The surface that the binder covered on its target, an SRPBCC family protein from Actinomycetota, was mostly helical and hydrophobic, with tryptophans and tyrosines set among aliphatic side chains and a few polar and basic ones. The binder was an 82-residue minibinder of three helices.

Target sequence: MRSGPIIAGLLASTACSAAAYCAWVRPWVMTWGATDEEVAAALPGDEFLPDADGVATRAITIDAPPDAIYPWLAQMGPSPRGGAYTYDWIENLLGLDMHSTDRVLEEFQHPVVGETIGVGPEASRIEIADPGRAFVTRTTDGDWVWSFTLVPDGDSTRLISRNRFRLPGLGKKLAMIPMEPGSLIMERKMLHGIKERAEALAHAG

Starting binder: MFFLYILIFLYFLSLLYFLIVSGDEENDELAEELLDEMREFGEEIREMGSGIYDDFYDVESDIVDIAEEFYQHMRRRRRRRR

Computed backbone of the complex, before any changes:
């Protein structure tokens, strides 16, 4: 194949792909399942990183009360905690030691603000543990805040997952581009996993 | 492991192409053809029937569902602009 026209075509395709991604794909990917009001709302945990480089706000309706949902948030994390309810095999290829459970683990139902979840560079500090309302963690370096907010919606609950993050340097900014759609794949599975568990818990009780 | 990275990369490029195509109403027929091909690929993985392919099928099936959700989102967005 001729190299000159092929190289020019590849560069033009890449530029068009990047423009389309930023214009209509990224906004949807970063707000999947959330209403405009939820995206705009100030949520618990926002105060820990007010100058974020990026924000993802995703949400799902769970047909269960908040107290059937919160237990799954409170115990989230690597072994011995209850996993993240997503693709364990993918997370474990990344070395995260995640083992999603279908049981409420009583030993993790009283999280304490200041407690650390995990070890090493991915470790996070619990910043808010408000039963049935909010659960917020922040990485040790402070560059990533992950919040869960529970908002009653009649007999159902809106579970809002927000990630606020700082990306120092060009390398992290470029690495985030493929991570944005990848994070939707992982997080959509997680939110459905929490929904299934919470609804099962609510029906059993 | 190197072959798996190449396969994931090519699948990701195809997904990005689909997302671009879905942004333009003139390309709706192409977008629907791409969705059909992605579902057919998932069925071929499912027919392989081994444990590791089951794990890939689960992820691929969810990716196709996400792609469909985005396609419907863009169709609804275009209708609101009319």
């Amino acid at each position: 194949m001729r190299s000159g026209p092929i190289i020019a075509g590849l560069l033009a395709s890449t530029a068009c792909s990047a423009a389309a991604y930023c214009a209509w794909v990224r906004p949807w990917v970063m707000t999947w399942g959330a209403t405009d009001e939820e995206v705009a709302a100030a949520l618990p945990g926002d105060e820990f990183l007010p100058d974020a480089d990026g924000v993802a706000t995703r949400a799902i309706t769970i047909d269960a009360p908040p107290d059937a949902i919160y237990p799954w948030l409170a115990q989230m994390g690597p072994s011995p905690r209850g996993g993240a309810y997503t693709y364990d095999w993918i997370e474990n290829l990344l070395g995260l030691d995640m083992h999603s459970t279908d049981r409420v683990l009583e030993e993790f139902q009283h999280p304490v603000v200041g407690e650390t979840i995990g070890v090493g560079p991915e470790a996070s500090r619990i910043e808010i543990a408000d039963p049935g309302r909010a659960f917020v963690t922040r990485t040790t370096d402070g560059d990533w805040v992950w919040s869960f907010t529970l908002v009653p919606d009649g007999d159902s609950t809106r579970l809002i997952s927000r990630n606020r993050f700082r990306l120092p340097g060009l390398g992290k900014k470029l690495a985030m581009i493929p991570m944005e759609p990848g994070s939707l794949i992982m997080e959509r599975k997680m939110l459905h996993g929490i929904k299934e568990r919470a609804e099962a818990l609510a029906h059993a009780g | 492991m190197f072959f798996l990275y190449i396969l994931i990369f090519l699948y990701f490029l195809s997904l990005l192409y689909f997302l671009i195509v879905s942004g333009d109403e003139e390309n709706d027929e192409l977008a629907e053809e791409l969705l059909d091909e992605m579902r057919e690929f998932g069925e071929e993985i499912r027919e392989m029937g081994s444990g590791i392919y089951d794990d890939f099928y689960d992820v691929e099936s969810d990716i196709v569902d996400i792609a469909e959700e985005f396609y419907q989102h863009m169709r609804r967005r275009r209708r609101r602009r009319r």

None of these binders was made or assayed, and every structure and outcome is a prediction. Each mutant carried several swaps in the parent sequence, meaning the best binder up to that point. Residues belong to the binder unless assigned to the target.

With methionine 1 changed to glycine, valine 21 to isoleucine and aspartate 58 to glutamate, the binder was predicted to bind better. Asp58 had only grazed target Tyr87, whereas the longer Glu58 lay against that ring and formed a salt bridge with target Lys189. The other two positions made no lasting contact, but no swap could be credited alone. This mutant became the parent sequence.

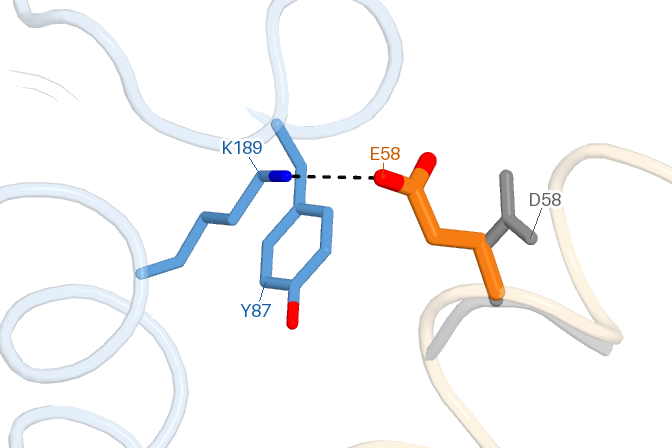
Aspartate 58 to glutamate beside target Tyr87 and Lys189, with the old side chain gray, the new one orange and target residues blue. Here and below, any dashes link polar atoms that lie close in one sampled model; the description keeps to bonds found in a majority of the models.

Upon changing isoleucine 45 to valine, glycine 51 to proline, valine 59 to leucine and arginine 80 to alanine, the complex was predicted to form more readily. Only position 59 touched the target, where leucine kept valine's contacts with Tyr87 and Trp89 and also reached Ile90, perhaps filling that hydrophobic patch better. In the first helix, Tyr17 and Phe18 gained contacts with target Ser17, and Ile21 with target Ala20. All four swaps were kept.

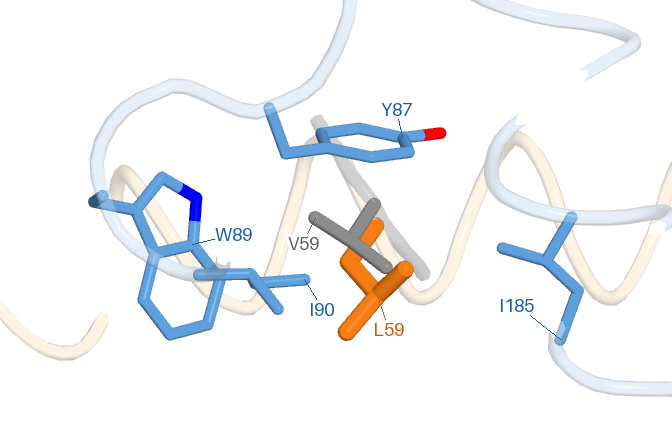
Valine 59 to leucine among target Tyr87, Trp89, Ile90 and Ile185.

For aspartate 55 to asparagine, arginine 75 to lysine and arginine 81 to alanine, computed affinity improved over the parent sequence. Asn55 rested on target Trp89 as aspartate had, and the others stayed off the interface. A neutral amide may suit an indole neighbor better, but the contacts did not explain the gain. These swaps were carried forward.

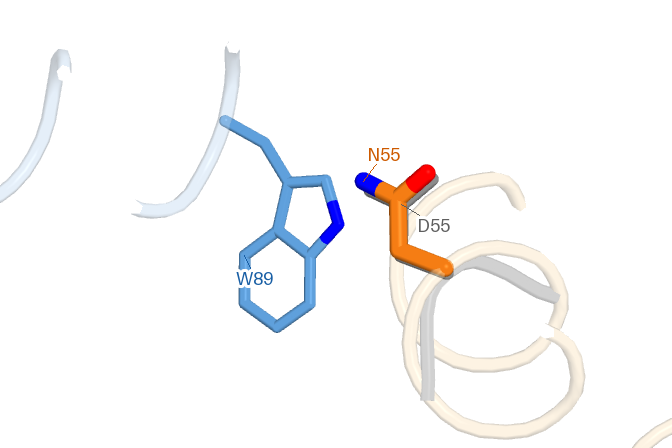
Aspartate 55 to asparagine beside target Trp89.

With isoleucine 21 changed to valine, aspartate 62 to serine and phenylalanine 70 to tryptophan, predicted binding was far worse. Ser62 still hydrogen-bonded to target Tyr87, and Trp70 still covered target Trp24, Val25 and Trp28. The shorter Val21, however, lost target Ala20 and Trp24, while Tyr17 and Phe18 left target Ser17, suggesting a loosened first helix. The parent sequence stood.

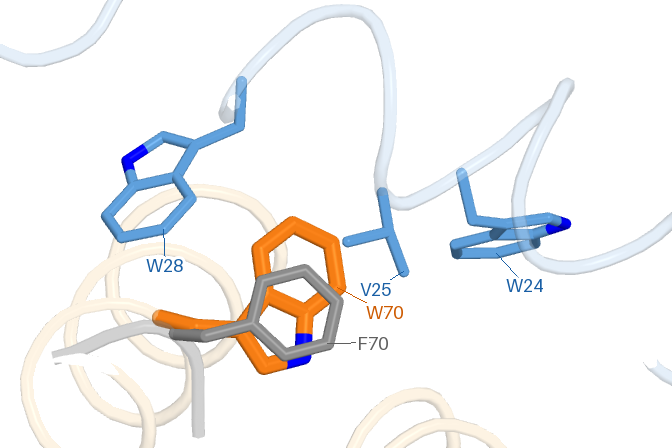
Phenylalanine 70 to tryptophan beside target Trp24, Val25 and Trp28.

Upon changing tyrosine 17 to phenylalanine, isoleucine 21 to phenylalanine, aspartate 24 to serine and glutamate 43 to aspartate, the modelled complex formed less readily. Lacking the hydroxyl, Phe17 gave up hydrogen bonds to target Ser17 and the backbone of target Tyr21, a plausible cost. Phe21 retained target Trp24 but not Ala20. The mutant was dropped.

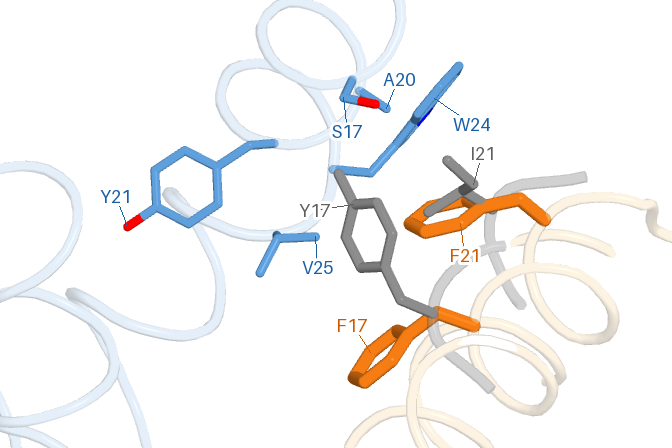
Isoleucine 21 and tyrosine 17, each to phenylalanine, near target Ser17, Ala20, Tyr21 and Trp24.

For phenylalanine 18 to alanine, phenylalanine 56 to leucine and arginine 77 to isoleucine, computed affinity declined. Ala18 no longer reached target Ser17, and Ile77 merely brushed target Trp24, against which the long arginine had lain. Leu56 offered only a glancing touch on target Trp89 in return. None was kept.

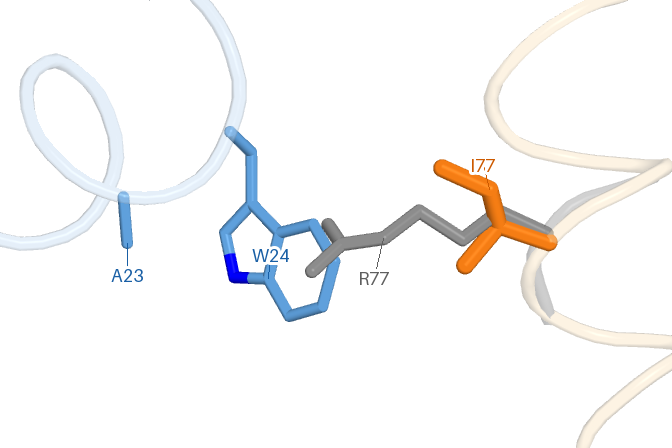
Arginine 77 to isoleucine near target Ala23 and Trp24.

With glutamate 58 changed to valine, leucine 59 to asparagine, phenylalanine 70 to leucine and histidine 73 to methionine, the binder was expected to bind far worse. Val58 lost target Tyr87 and Lys189, Asn59 lost target Ile90, and Leu70 lost target Trp24, although Met73 held on to target Trp28. Thinner packing along the third helix probably contributed, and the mutant was discarded.

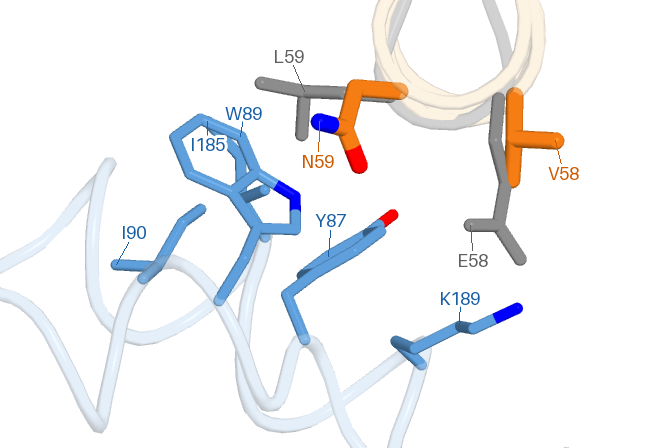
Leucine 59 to asparagine and glutamate 58 to valine near target Tyr87, Trp89, Ile90 and Lys189.

Upon changing glutamate 58 to glutamine, isoleucine 63 to proline and aspartate 65 to glycine, the complex was predicted to form much less readily. The binder could not be placed reliably and was set aside. Ile63 had sat against target Ile185, and proline and glycine, both poor helix formers, may have disrupted this stretch of the third helix.

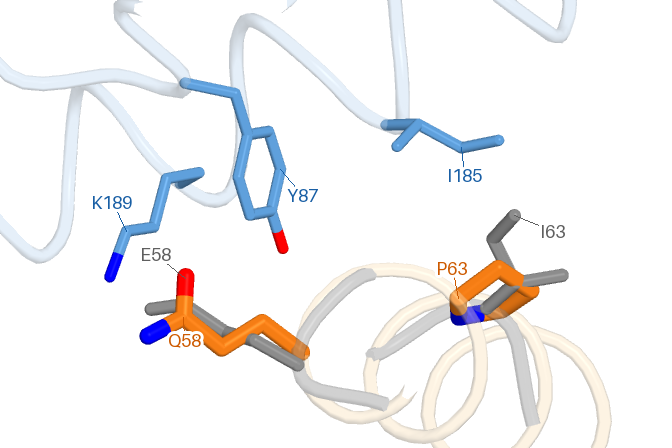
Glutamate 58 to glutamine and isoleucine 63 to proline near target Tyr87, Ile185 and Lys189.

For isoleucine 52 to alanine, phenylalanine 56 to leucine, tyrosine 71 to histidine and arginine 77 to isoleucine, modelled affinity fell below that of the parent sequence, which was retained. Position 77 lost target Trp24 and the binder shifted. Leu19 and Ile20 now met target Val25 and Ser17, respectively, but apparently did not make up for Tyr17 and Phe18 leaving that serine.

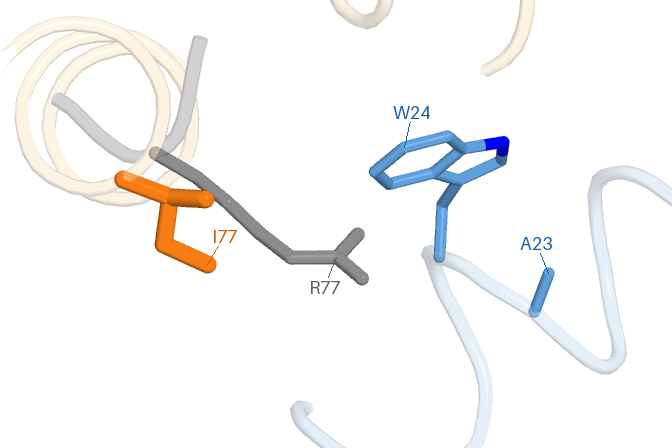
Arginine 77 to isoleucine beside target Ala23 and Trp24.

With tyrosine 17 changed to glutamate, aspartate 65 to glutamate and isoleucine 66 to valine, predicted binding was worse. Glu65 gained a salt bridge to target Arg188, and Val66 kept isoleucine's partners. Glu17, though, made none of tyrosine's hydrogen bonds, and the binder moved, parting Phe18 from target Ser17 and Ile21 from target Ala20. Those losses may have outweighed the new ion pair, and the swaps were dropped.

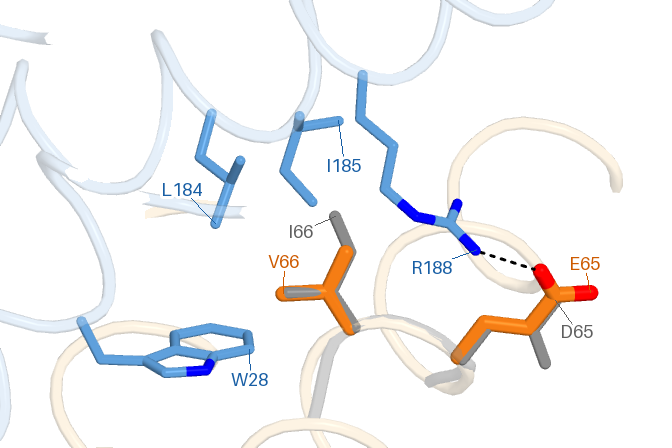
Isoleucine 66 to valine and aspartate 65 to glutamate near target Trp28, Leu184, Ile185 and Arg188.

Upon changing asparagine 55 to phenylalanine, leucine 59 to tryptophan and isoleucine 66 to phenylalanine, the modelled complex formed far less readily. No dependable arrangement emerged. Ile66 had nestled among target Trp28, Ile185 and Arg188, and bulky rings there or at position 59 may have overfilled the interface. The parent sequence remained.

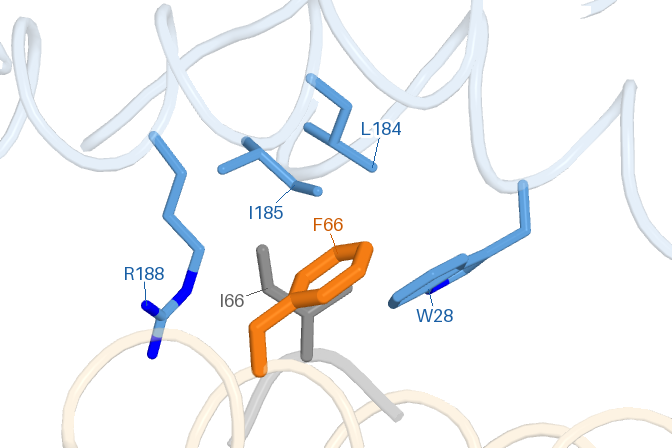
Isoleucine 66 to phenylalanine among target Trp28, Leu184, Ile185 and Arg188.

For tyrosine 17 to histidine, aspartate 62 to tryptophan and arginine 77 to serine, computed affinity declined sharply. The new contacts were too uncertain to read, but the replaced residues had engaged target Ser17, Tyr87 and Trp24, respectively, so three separate attachments may have suffered together. The mutant was not kept.

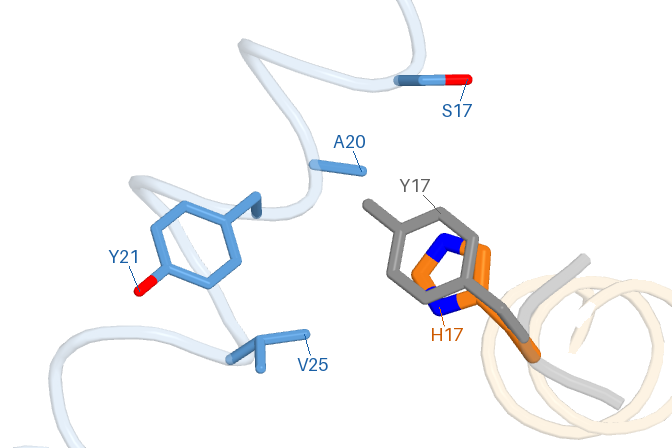
Tyrosine 17 to histidine near target Ser17, Ala20, Tyr21 and Val25.

With isoleucine 6 changed to valine, phenylalanine 18 to alanine and isoleucine 21 to threonine, the binder was expected to bind far worse. The smaller Ala18 and more polar Thr21 lost touch with target Ser17, Ala20 and Trp24. The binder shifted, and even the unchanged Tyr17 lost its bonds to target Ser17, suggesting that neighboring packing had held it in place. This mutant was discarded.

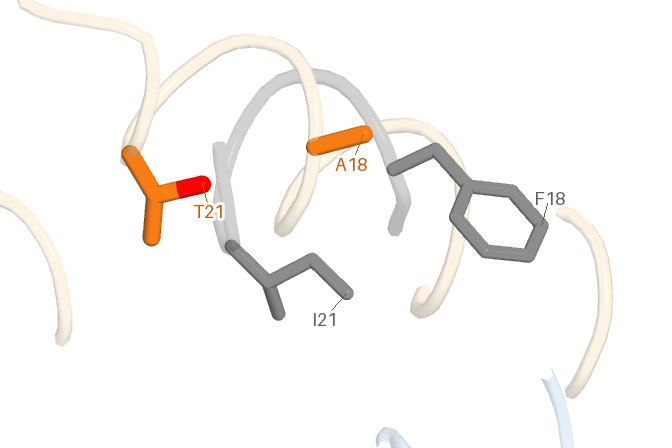
Isoleucine 21 to threonine and phenylalanine 18 to alanine, with the old binder overlaid on the new pose and no target residue near enough to draw.

Upon changing tyrosine 17 to serine, asparagine 55 to isoleucine and isoleucine 66 to phenylalanine, the complex was predicted to form much less readily. Its geometry was left in doubt. Serine has a hydroxyl but lacks tyrosine's reach, and Phe66 may again have crowded the target. No swap was retained.

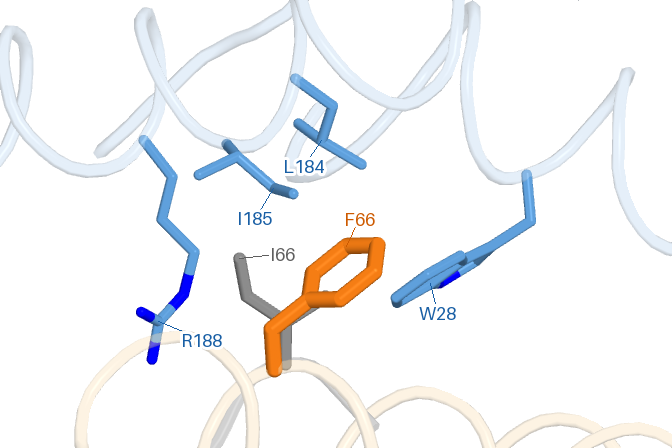
Isoleucine 66 to phenylalanine beside target Trp28, Leu184, Ile185 and Arg188.

For serine 50 to glycine, glutamate 58 to arginine and tyrosine 71 to phenylalanine, computed affinity improved over the parent sequence. Arg58 gave up both the packing against target Tyr87 and the salt bridge to target Lys189, and none of the new residues made a stable contact. The contacts did not explain the gain, though the bridge was evidently dispensable. This mutant became the parent sequence.

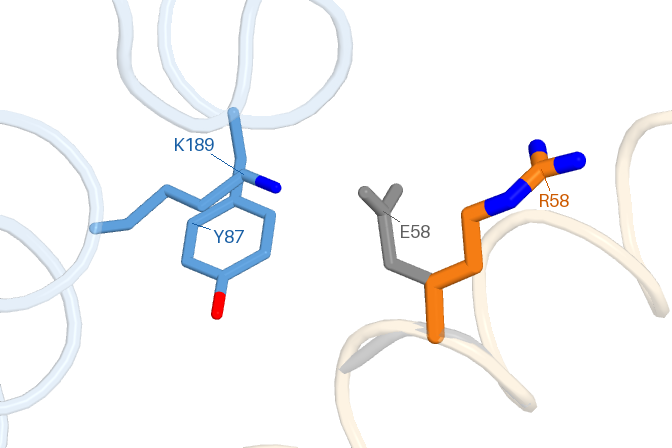
Glutamate 58 to arginine near target Tyr87 and Lys189.

With asparagine 27 changed to leucine, phenylalanine 56 to leucine and arginine 58 to glutamate, predicted binding was worse. Glu58 recovered target Tyr87 and Lys189, Leu27 stayed clear of the target, and Leu56 skimmed target Trp89 as phenylalanine had. Nothing in these contacts accounted for the decline. Every mutant bearing Leu56 had fared worse, although always alongside other swaps. The parent sequence stood.

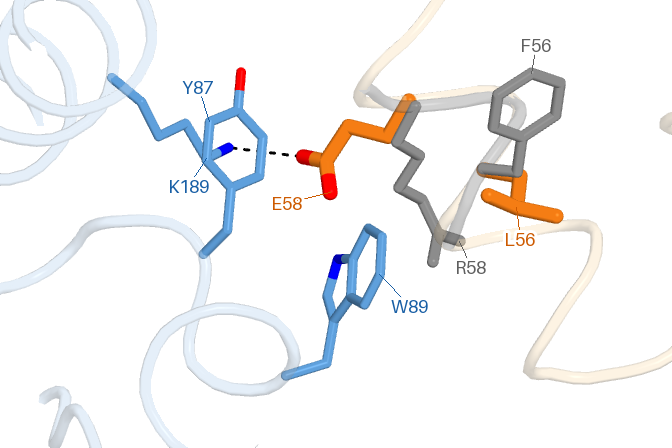
Arginine 58 to glutamate and phenylalanine 56 to leucine near target Tyr87, Trp89 and Lys189.

Upon changing isoleucine 63 to phenylalanine, glutamate 69 to tryptophan and histidine 73 to phenylalanine, the modelled complex formed far less readily. No trustworthy placement was found. Glu69 had lain against target Trp28, hydrogen-bonded to target Trp32 and paired with target Arg188. Losing that carboxylate, or adding bulk at all three positions, could have been responsible. The mutant was dropped.

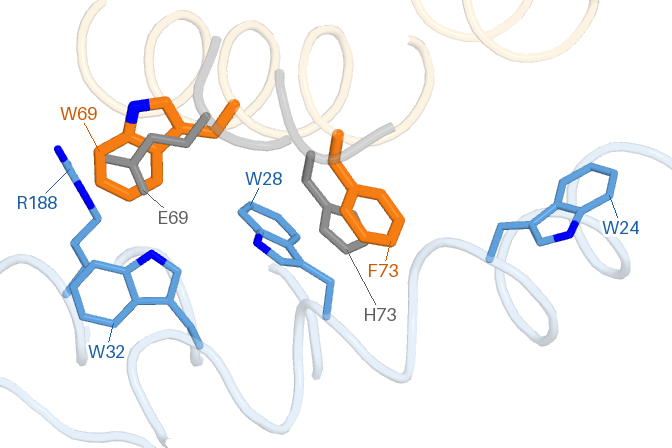
Glutamate 69 to tryptophan and histidine 73 to phenylalanine near target Trp24, Trp28, Trp32 and Arg188.

The best design overall was thus the mutant that introduced Gly50, Arg58 and Phe71. It inherited Gly1, Ile21, Val45, Pro51, Asn55, Leu59, Lys75, Ala80 and Ala81, and was predicted to bind far better than the starting binder, with a confidently modelled interface.

Final binder: GFFLYILIFLYFLSLLYFLIISGDEENDELAEELLDEMREFGEEVREMGGPIYDNFYRLESDIVDIAEEFFQHMKRRRRAAR

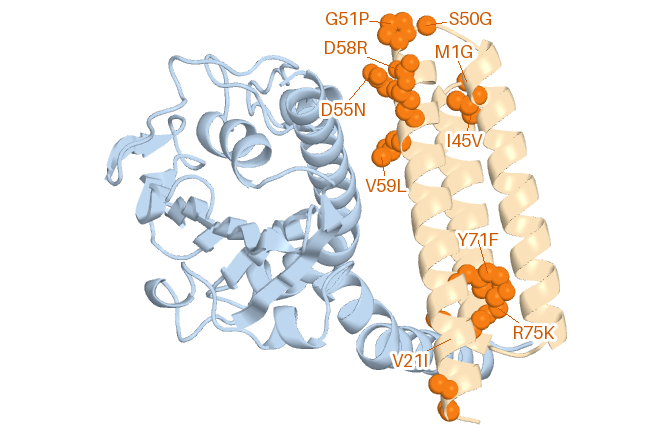
The whole final complex, with the target pale blue, the binder pale orange and side chains that differ from the start as orange spheres.

The predictions favored a binder that held this target with two helices, although no swap was examined alone. On the first, they favored Tyr17 hydrogen-bonding to target Ser17, supported by the ring of Phe18 and by Ile21 against target Ala20 and Trp24. On the third, they favored medium aliphatic side chains at 59, 63 and 66, covering target Tyr87, Trp89, Ile90 and Ile185. Around these, Asn55 met target Trp89, Asp62 bonded to target Tyr87, and Glu69 linked target Trp32 and Arg188, while the rings of Phe70 and His73 and the long chains of Met74 and Arg77 covered target Trp28 and Trp24. The predictions went against mutants that replaced Tyr17, shortened residues 18, 21 or 77, put proline and glycine in the middle of the third helix, or crowded that stretch with large aromatics. An added salt bridge was no assurance of better predicted binding.